# Side-chain changes in a nanobody designed against pear L-dopachrome isomerase

A helical glutamate, met by an arginine and two tyrosines of the starting binder, distinguishes this site on L-dopachrome isomerase from Pyrus ussuriensis x Pyrus communis. The binder is a 126-residue nanobody. All structures and binding effects described here are computed predictions, not experimental measurements.

Target sequence: MPTFNLFTDVPVDGVVASDILKDATKAVSKIIGKPESYVMILLNRTLPIASACTEEPAVYAELISIGSIGPGVNEKLSSTIAEVLETKLSIDSSRSYIKFYDVERSFFGFNGSTF

Starting binder sequence: DVQLVESGGGLVQAGGSLRVSCAASGRIFDLARMGWFRQAPGKEREFVAAIGWILDYTYYADSVKGRFTISRDSAKNTVYLQMNSLKPEDTAVYYCAAQDFRNSTGAGNEEGYNYWGQGTQVTVSS

The two are predicted to dock like this:
């Protein structure tokens, strides 16, 4: 179950936030190759962020997946999410960071158990 | 690798319309964007329009906004540039180009495009 956790200092209104959630879900689903119903996106907005000694708009994100990621897939995810954030929030791609976590099923809890 | 084949160029009167096409084949899953550049005689090649491969986001040069429309037919792996209200200044060779996700930069940055077609001539007479 891909889980994508986004953190930004941009104040994002509800309409734009919903739009980002939809586009990010579509991108993660298409690139990882899992149904949209398996994707969770979290958007944490209006958080203080400093990067490269400035507080200009920035994003830190974490993508957690049980397999189905790796060097080629991760590069495509990074590129596509940067496109979403630049288009919707005007965040320069040079200020967007994504950490990728490939986790074992037993390290991911769901429904009172693990996968 | 990716191969790009343009078609649809020609001669048209000012104020007219023309549609050019670019069919992509090969490793097209690795694309980030496809688009169009143009080069008039004696001038540098300039960005015209581009469309994203995953999310269909569109990008246009200011000189063509409102007149040109880029679109994509995913079933045919083909990108179209519909050019309306054509002006003599639009006369150029139009090149299809594509960005790989590994080399992607801004949509208007020629440097980020690593696949190119042979070009198709568009001539707008006054």

Numbering is sequential along each chain and follows no antibody scheme. The glutamate is target E83, engaged by binder R33, Y57 and Y59. Each variant is made from, and compared with, the best design so far.

## L55G

Introduced into the starting design, L55G produces a large predicted loss in binding. Binder L55, in CDR2, rests against target K26, A27 and T80. Glycine yields no reliable bound structure, probably because it removes this nonpolar contact and loosens the loop.

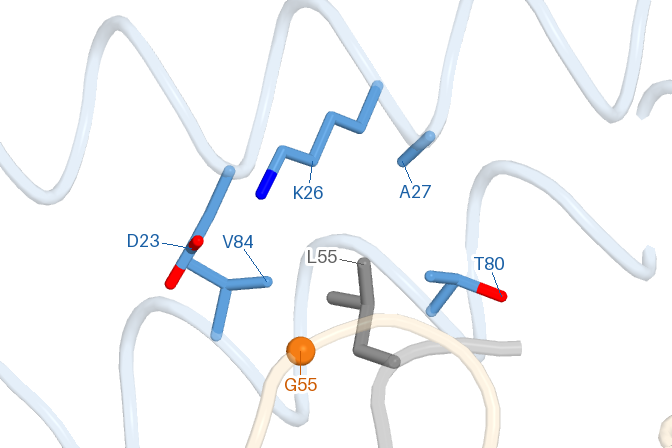
L55G near target K26, A27 and T80, with the old side chain gray, the new orange and target residues blue. The close-ups each come from a single predicted structure, whose polar contacts are dashed; the description keeps to bonds found in a majority of the models.

## I54E

Predicted binding under I54E is essentially preserved. Binder I54, in CDR2, lies against target T80 and hydrogen-bonds to K30 through its backbone. Glutamate keeps that bond and forms salt bridges with target K30 and K76, but leaves T80. The charge pairing may merely offset the lost packing. Isoleucine stays.

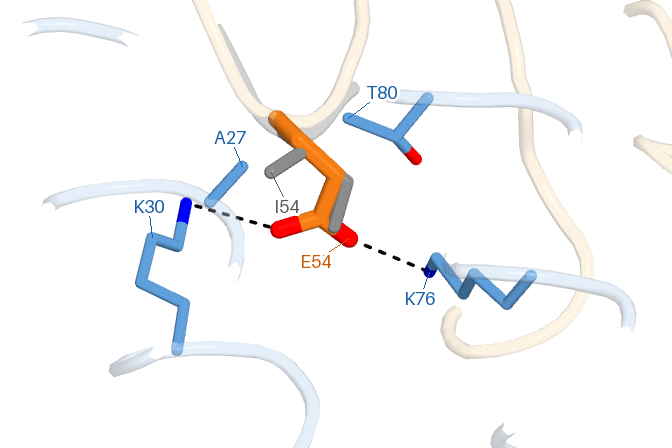
I54E with target K30, K76 and T80.

## G52S

With G52S, predicted affinity rises. Binder G52, in CDR2, only grazes target E83, whereas serine hydrogen-bonds to it, and binder I54 gains contact with target K76. A small hydroxyl donor appears well suited to the carboxylate. This becomes the best design so far.

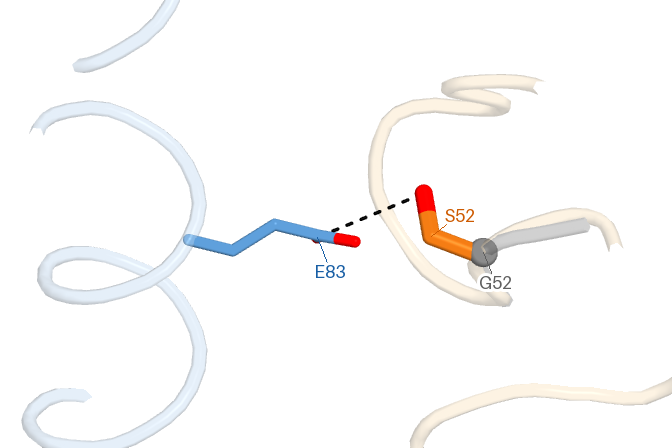
G52S beside target E83.

## S52R, I54W and Y59K

After S52R, I54W and Y59K, predicted binding is sharply reduced, and no dependable complex emerges. The changes replace the binder's S52 and Y59 hydroxyls, both bonded to target E83, and enlarge the residue lying against target K30, K76 and T80. Crowding is plausible, but no single change can be blamed.

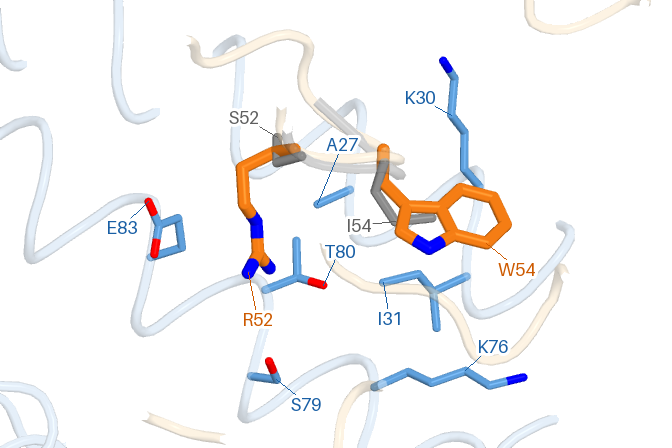
I54W and S52R near target K30, K76, T80 and E83.

## Y57F and Y59K

The Y57F and Y59K substitutions reduce predicted affinity. At binder position 57, in CDR2, phenylalanine keeps the ring contacts with target D23, E83, V84 and T87 and adds K88, but cannot hydrogen-bond to D23. K59 finds no lasting partner, and binder L55 leaves target T80. A positive charge seems a poor replacement for well-placed hydroxyls.

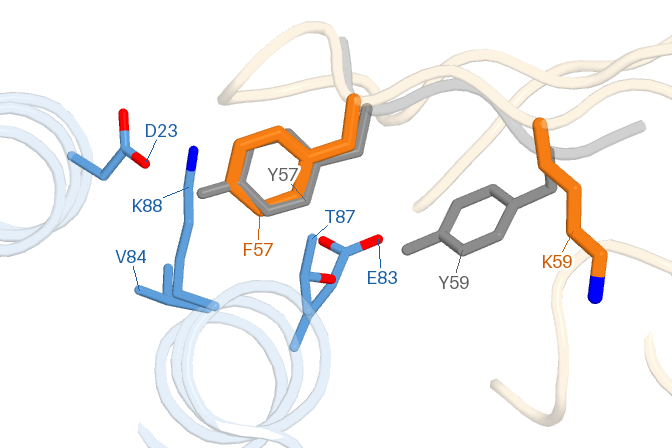
Y57F and Y59K with target D23, E83, V84 and T87.

## S52K and F101W

The variant carrying S52K and F101W marks a large regression in predicted binding. Binder S52 had bonded to target E83, and F101, in CDR3, had rested on target K76 and S79. Both replacements are larger and may not fit, though the absence of a credible complex leaves the cause open.

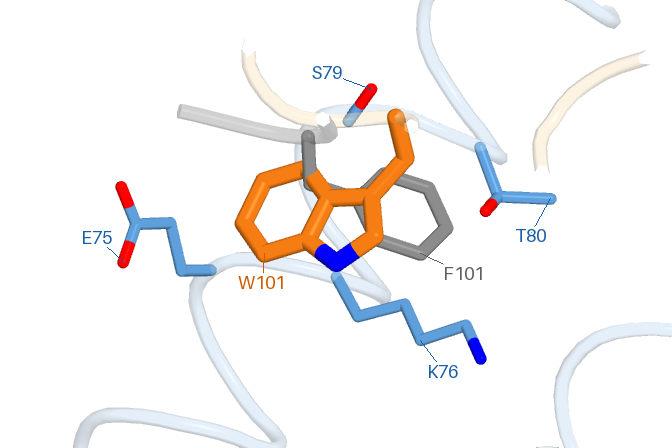
F101W near target E75, K76 and S79.

## S52A, I54L and Y59S

Introduced together, S52A, I54L and Y59S produce a predicted loss in binding. Neither A52 nor the short S59 hydrogen-bonds to target E83. Binder L54 reaches target I31 but gives up T80 and the backbone bond to K30. Elsewhere, binder Y57 gains target K88, while L55 loses T80 and R102 loses its salt bridge to E75. Weaker anchoring at E83 is one likely contributor.

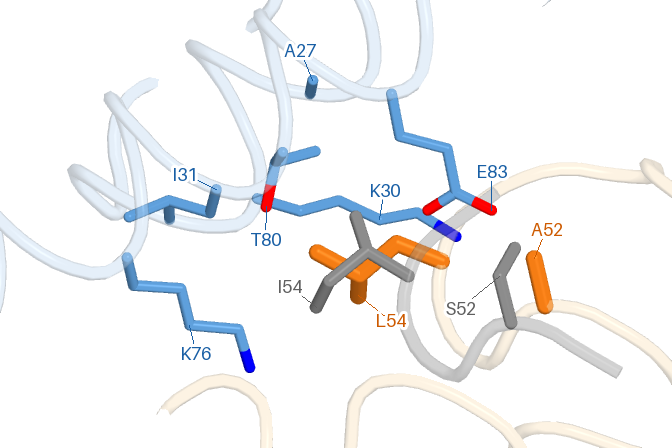
I54L and S52A with target K30, I31, T80 and E83.

## F29W, S52R and F101L

Modelled binding under F29W, S52R and F101L is severely impaired, with no trustworthy placement of the binder. Its F29, in CDR1, had contacted target K76 through both backbone and ring, and F101 had lain on K76 and S79. A long, positive residue at binder position 52 again accompanies this result, suggesting a poor fit beside E83, though that change is not isolated.

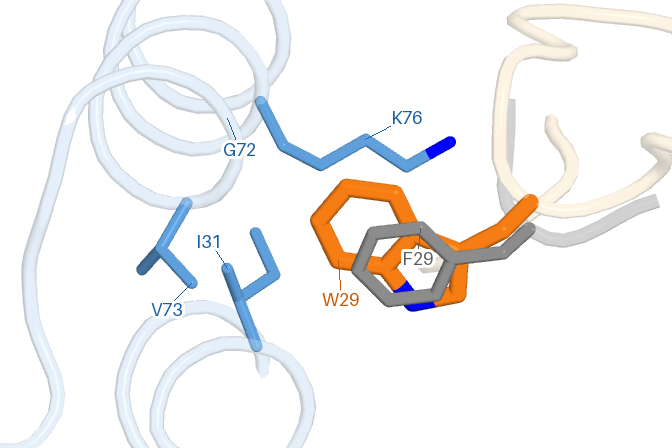
F29W near target I31, V73 and K76.

## R33K and S52L

With R33K and S52L, predicted affinity stays about where it was. At binder position 33, in CDR1, lysine retains arginine's salt bridge to target E83. L52 presses against E83 instead of hydrogen-bonding, while binder L55 loses contact with T80 and Y57 with E83. Position 52 can thus apparently accept some uncharged bulk in this pairing. Neither change is kept.

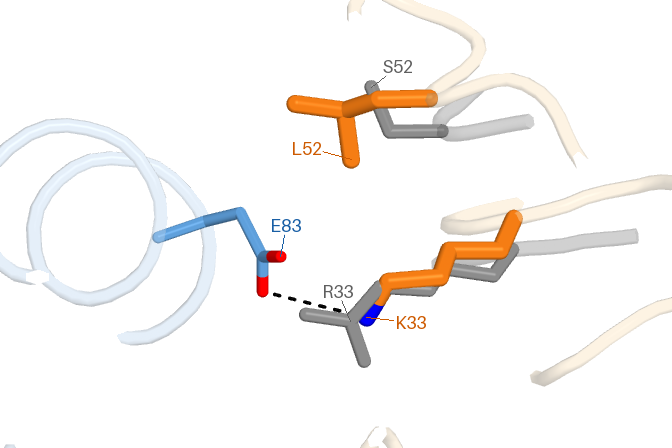
R33K and S52L around target E83.

## L55D

After L55D, predicted binding is greatly reduced, and no convincing complex forms. Aspartate puts a charge where binder L55 covered target A27, T80 and part of K26, close to the acidic D23. Together with L55G, this suggests that the position needs nonpolar bulk.

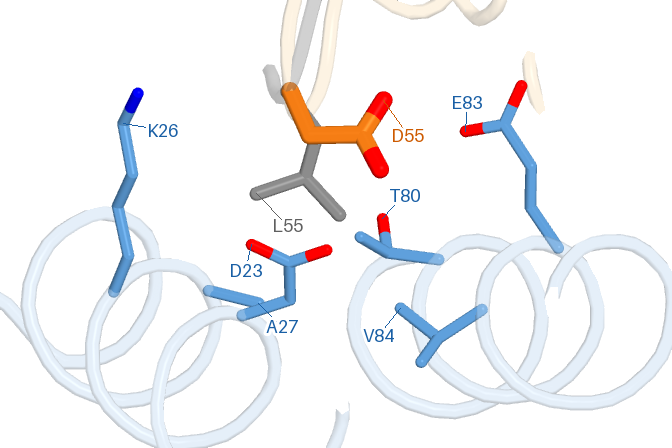
L55D laid onto the earlier design's pose, near target D23, K26, A27 and T80.

## F29W and W53L

The F29W and W53L substitutions enhance predicted affinity. Binder W29 reproduces phenylalanine's backbone bond and packing with target K76, and CDR2 position 53 has no persistent target contact before or after. Binder I54 loses contact with target K76, and R102 its salt bridge to E75. The contacts do not explain the gain. Both changes enter the best design so far.

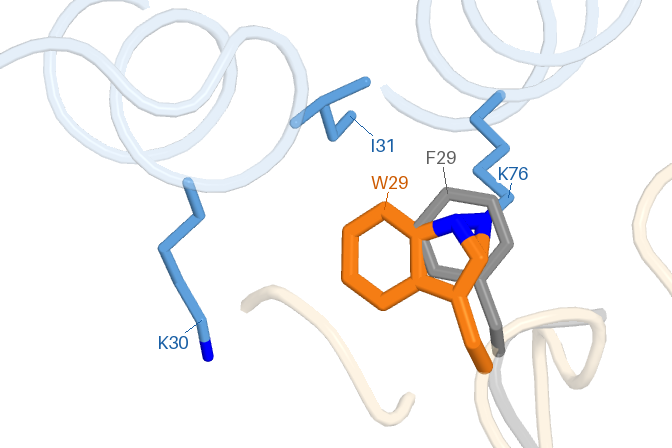
F29W with target K30, I31 and K76.

## R33Y, Y57H and Y59F

The variant carrying R33Y, Y57H and Y59F is a large step back in predicted binding. Binder Y33 touches and hydrogen-bonds to target E83 but cannot form a salt bridge. H57 bonds to target D23 and E83 yet loses tyrosine's packing, including that on V84 and T87. F59, lacking a hydroxyl, only brushes the target. The new hydrogen bonds apparently cannot replace the lost charge and packing.

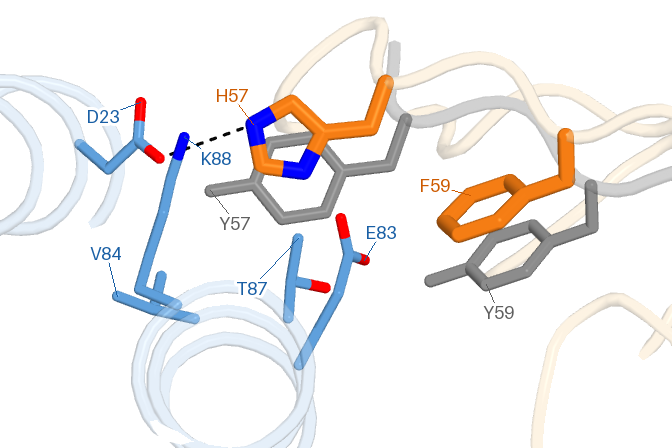
Y57H and Y59F with target D23, E83, V84 and T87.

## Y57H and F101L

Introduced into the best design so far, Y57H and F101L produce a large predicted loss in binding. No reliable complex remains to inspect. Both changes shrink an aromatic binder residue, one covering target V84 and T87 and the other K76 and S79, so reduced packing is a plausible cause.

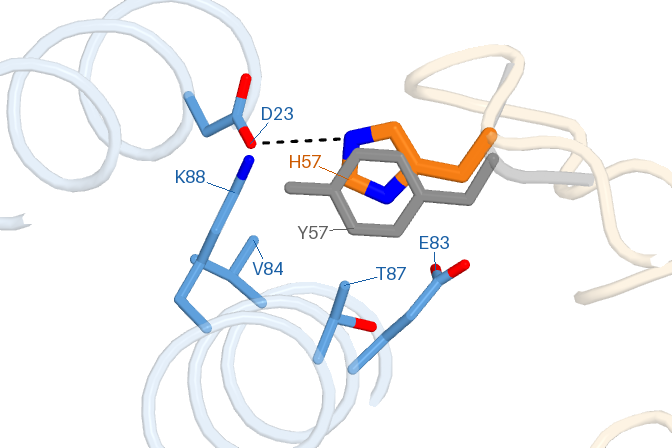
Y57H near target D23, E83, V84 and T87.

## Y57F, Y59F and F101L

Predicted binding under Y57F, Y59F and F101L is impaired. Binder F57 keeps its packing, but the missing hydroxyls cost the hydrogen bonds to target D23 and E83. L101 shifts from target S79 toward E75 while retaining K76. New contacts, from binder W29 to target V73 and from L31 and I54 to K76, do not compensate. The complex survives with L101, suggesting that F101L alone does not account for its earlier disappearance.

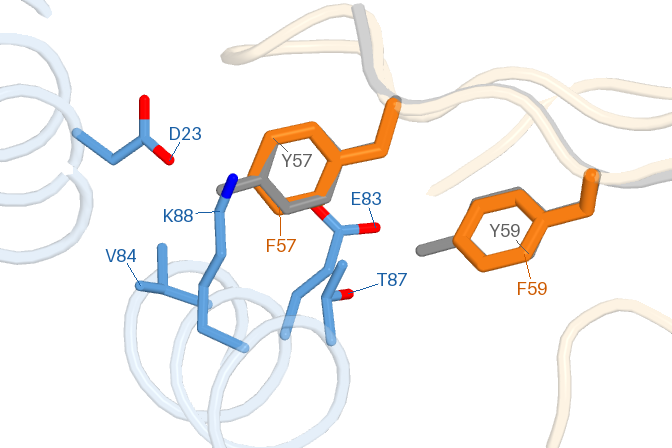
Y57F and Y59F with target D23, E83, V84 and T87.

## W29D, L31I and G112L

With W29D, L31I and G112L, predicted affinity rises. Binder D29 keeps the backbone bond to target K76 but sheds tryptophan's packing. Positions 31 (CDR1) and 112 (CDR3) make no sustained target contact in either form. An acidic residue may suit the nearby lysines, or the loops may settle differently, but the contacts establish neither. All three changes are carried forward.

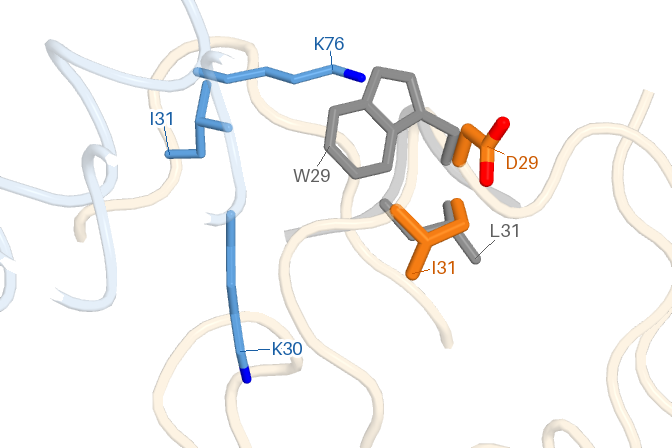
W29D and L31I near target K30, I31 and K76.

## D30E

After D30E, predicted binding is about the same. Binder D30, in CDR1, scarcely reaches target K76, and glutamate makes no steady contact. The position appears peripheral, and aspartate is retained.

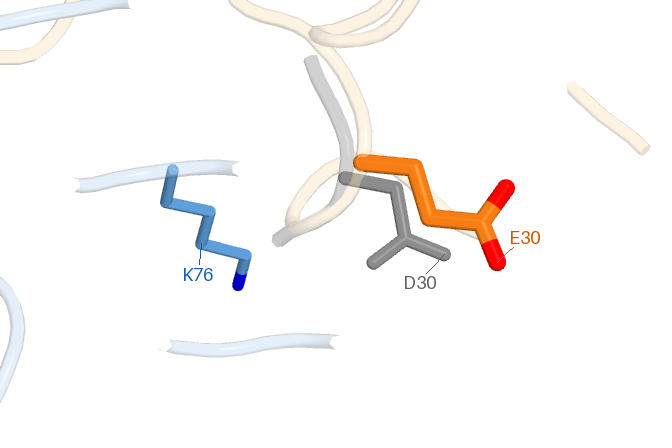
D30E near target K76.

## I54L and T105I

The I54L and T105I substitutions reduce predicted affinity. Binder L54 keeps the backbone bond to target K30 and the packing on K30, I31 and T80, but loses A27. In CDR3, I105 only skims target S93, against which threonine had rested. Either loss of fit could be responsible, and neither change is kept.

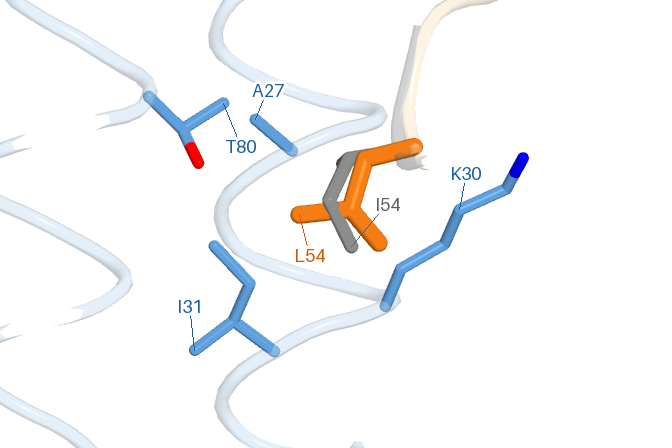
I54L with target A27, K30, I31 and T80.

## The final design

The best design overall carries F29D, L31I, G52S, W53L and G112L relative to the start. It is predicted to bind far better than the starting design, with moderate confidence in the modelled interface.

Final binder sequence: DVQLVESGGGLVQAGGSLRVSCAASGRIDDIARMGWFRQAPGKEREFVAAISLILDYTYYADSVKGRFTISRDSAKNTVYLQMNSLKPEDTAVYYCAAQDFRNSTGAGNEELYNYWGQGTQVTVSS

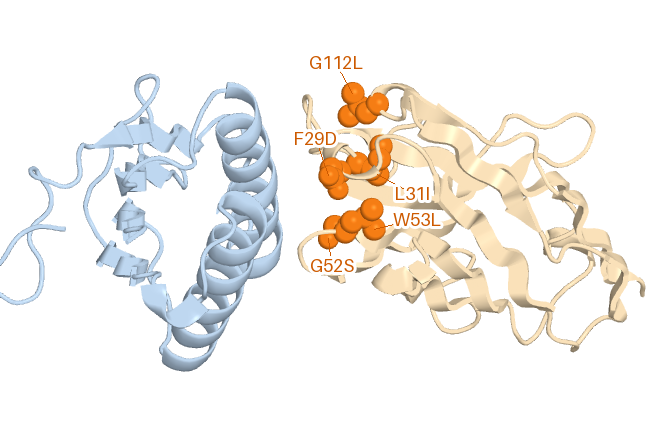
The final complex, with the target pale blue, the binder pale orange and side chains that differ from the start as orange spheres.

## What the target wants from a binder

The predictions favor surrounding target E83 with a positive charge at binder position 33 and hydroxyl donors from S52 and Y59. Of these, only serine's benefit is shown by a single change, and leucine can stand in for it alongside K33. At position 57 they favor tyrosine, whose ring covers target V84 and T87 while its hydroxyl reaches D23.

Nonpolar bulk at binder position 55, against target K26, A27 and T80, is the clearest predicted requirement. Position 54 suits isoleucine but tolerates glutamate between the target's lysines. Position 29 bonds to target K76 through its backbone and needs no aromatic ring. In CDR3, the favored design keeps F101 on target K76 and S79, R102 against E75, S104 bonded to S79 and T105 on S93.

The predictions argue against glycine or aspartate at binder position 55. On evidence from combined changes only, they also disfavor arginine or lysine at 52, replacing either tyrosine at 57 or 59, and leucine at 54.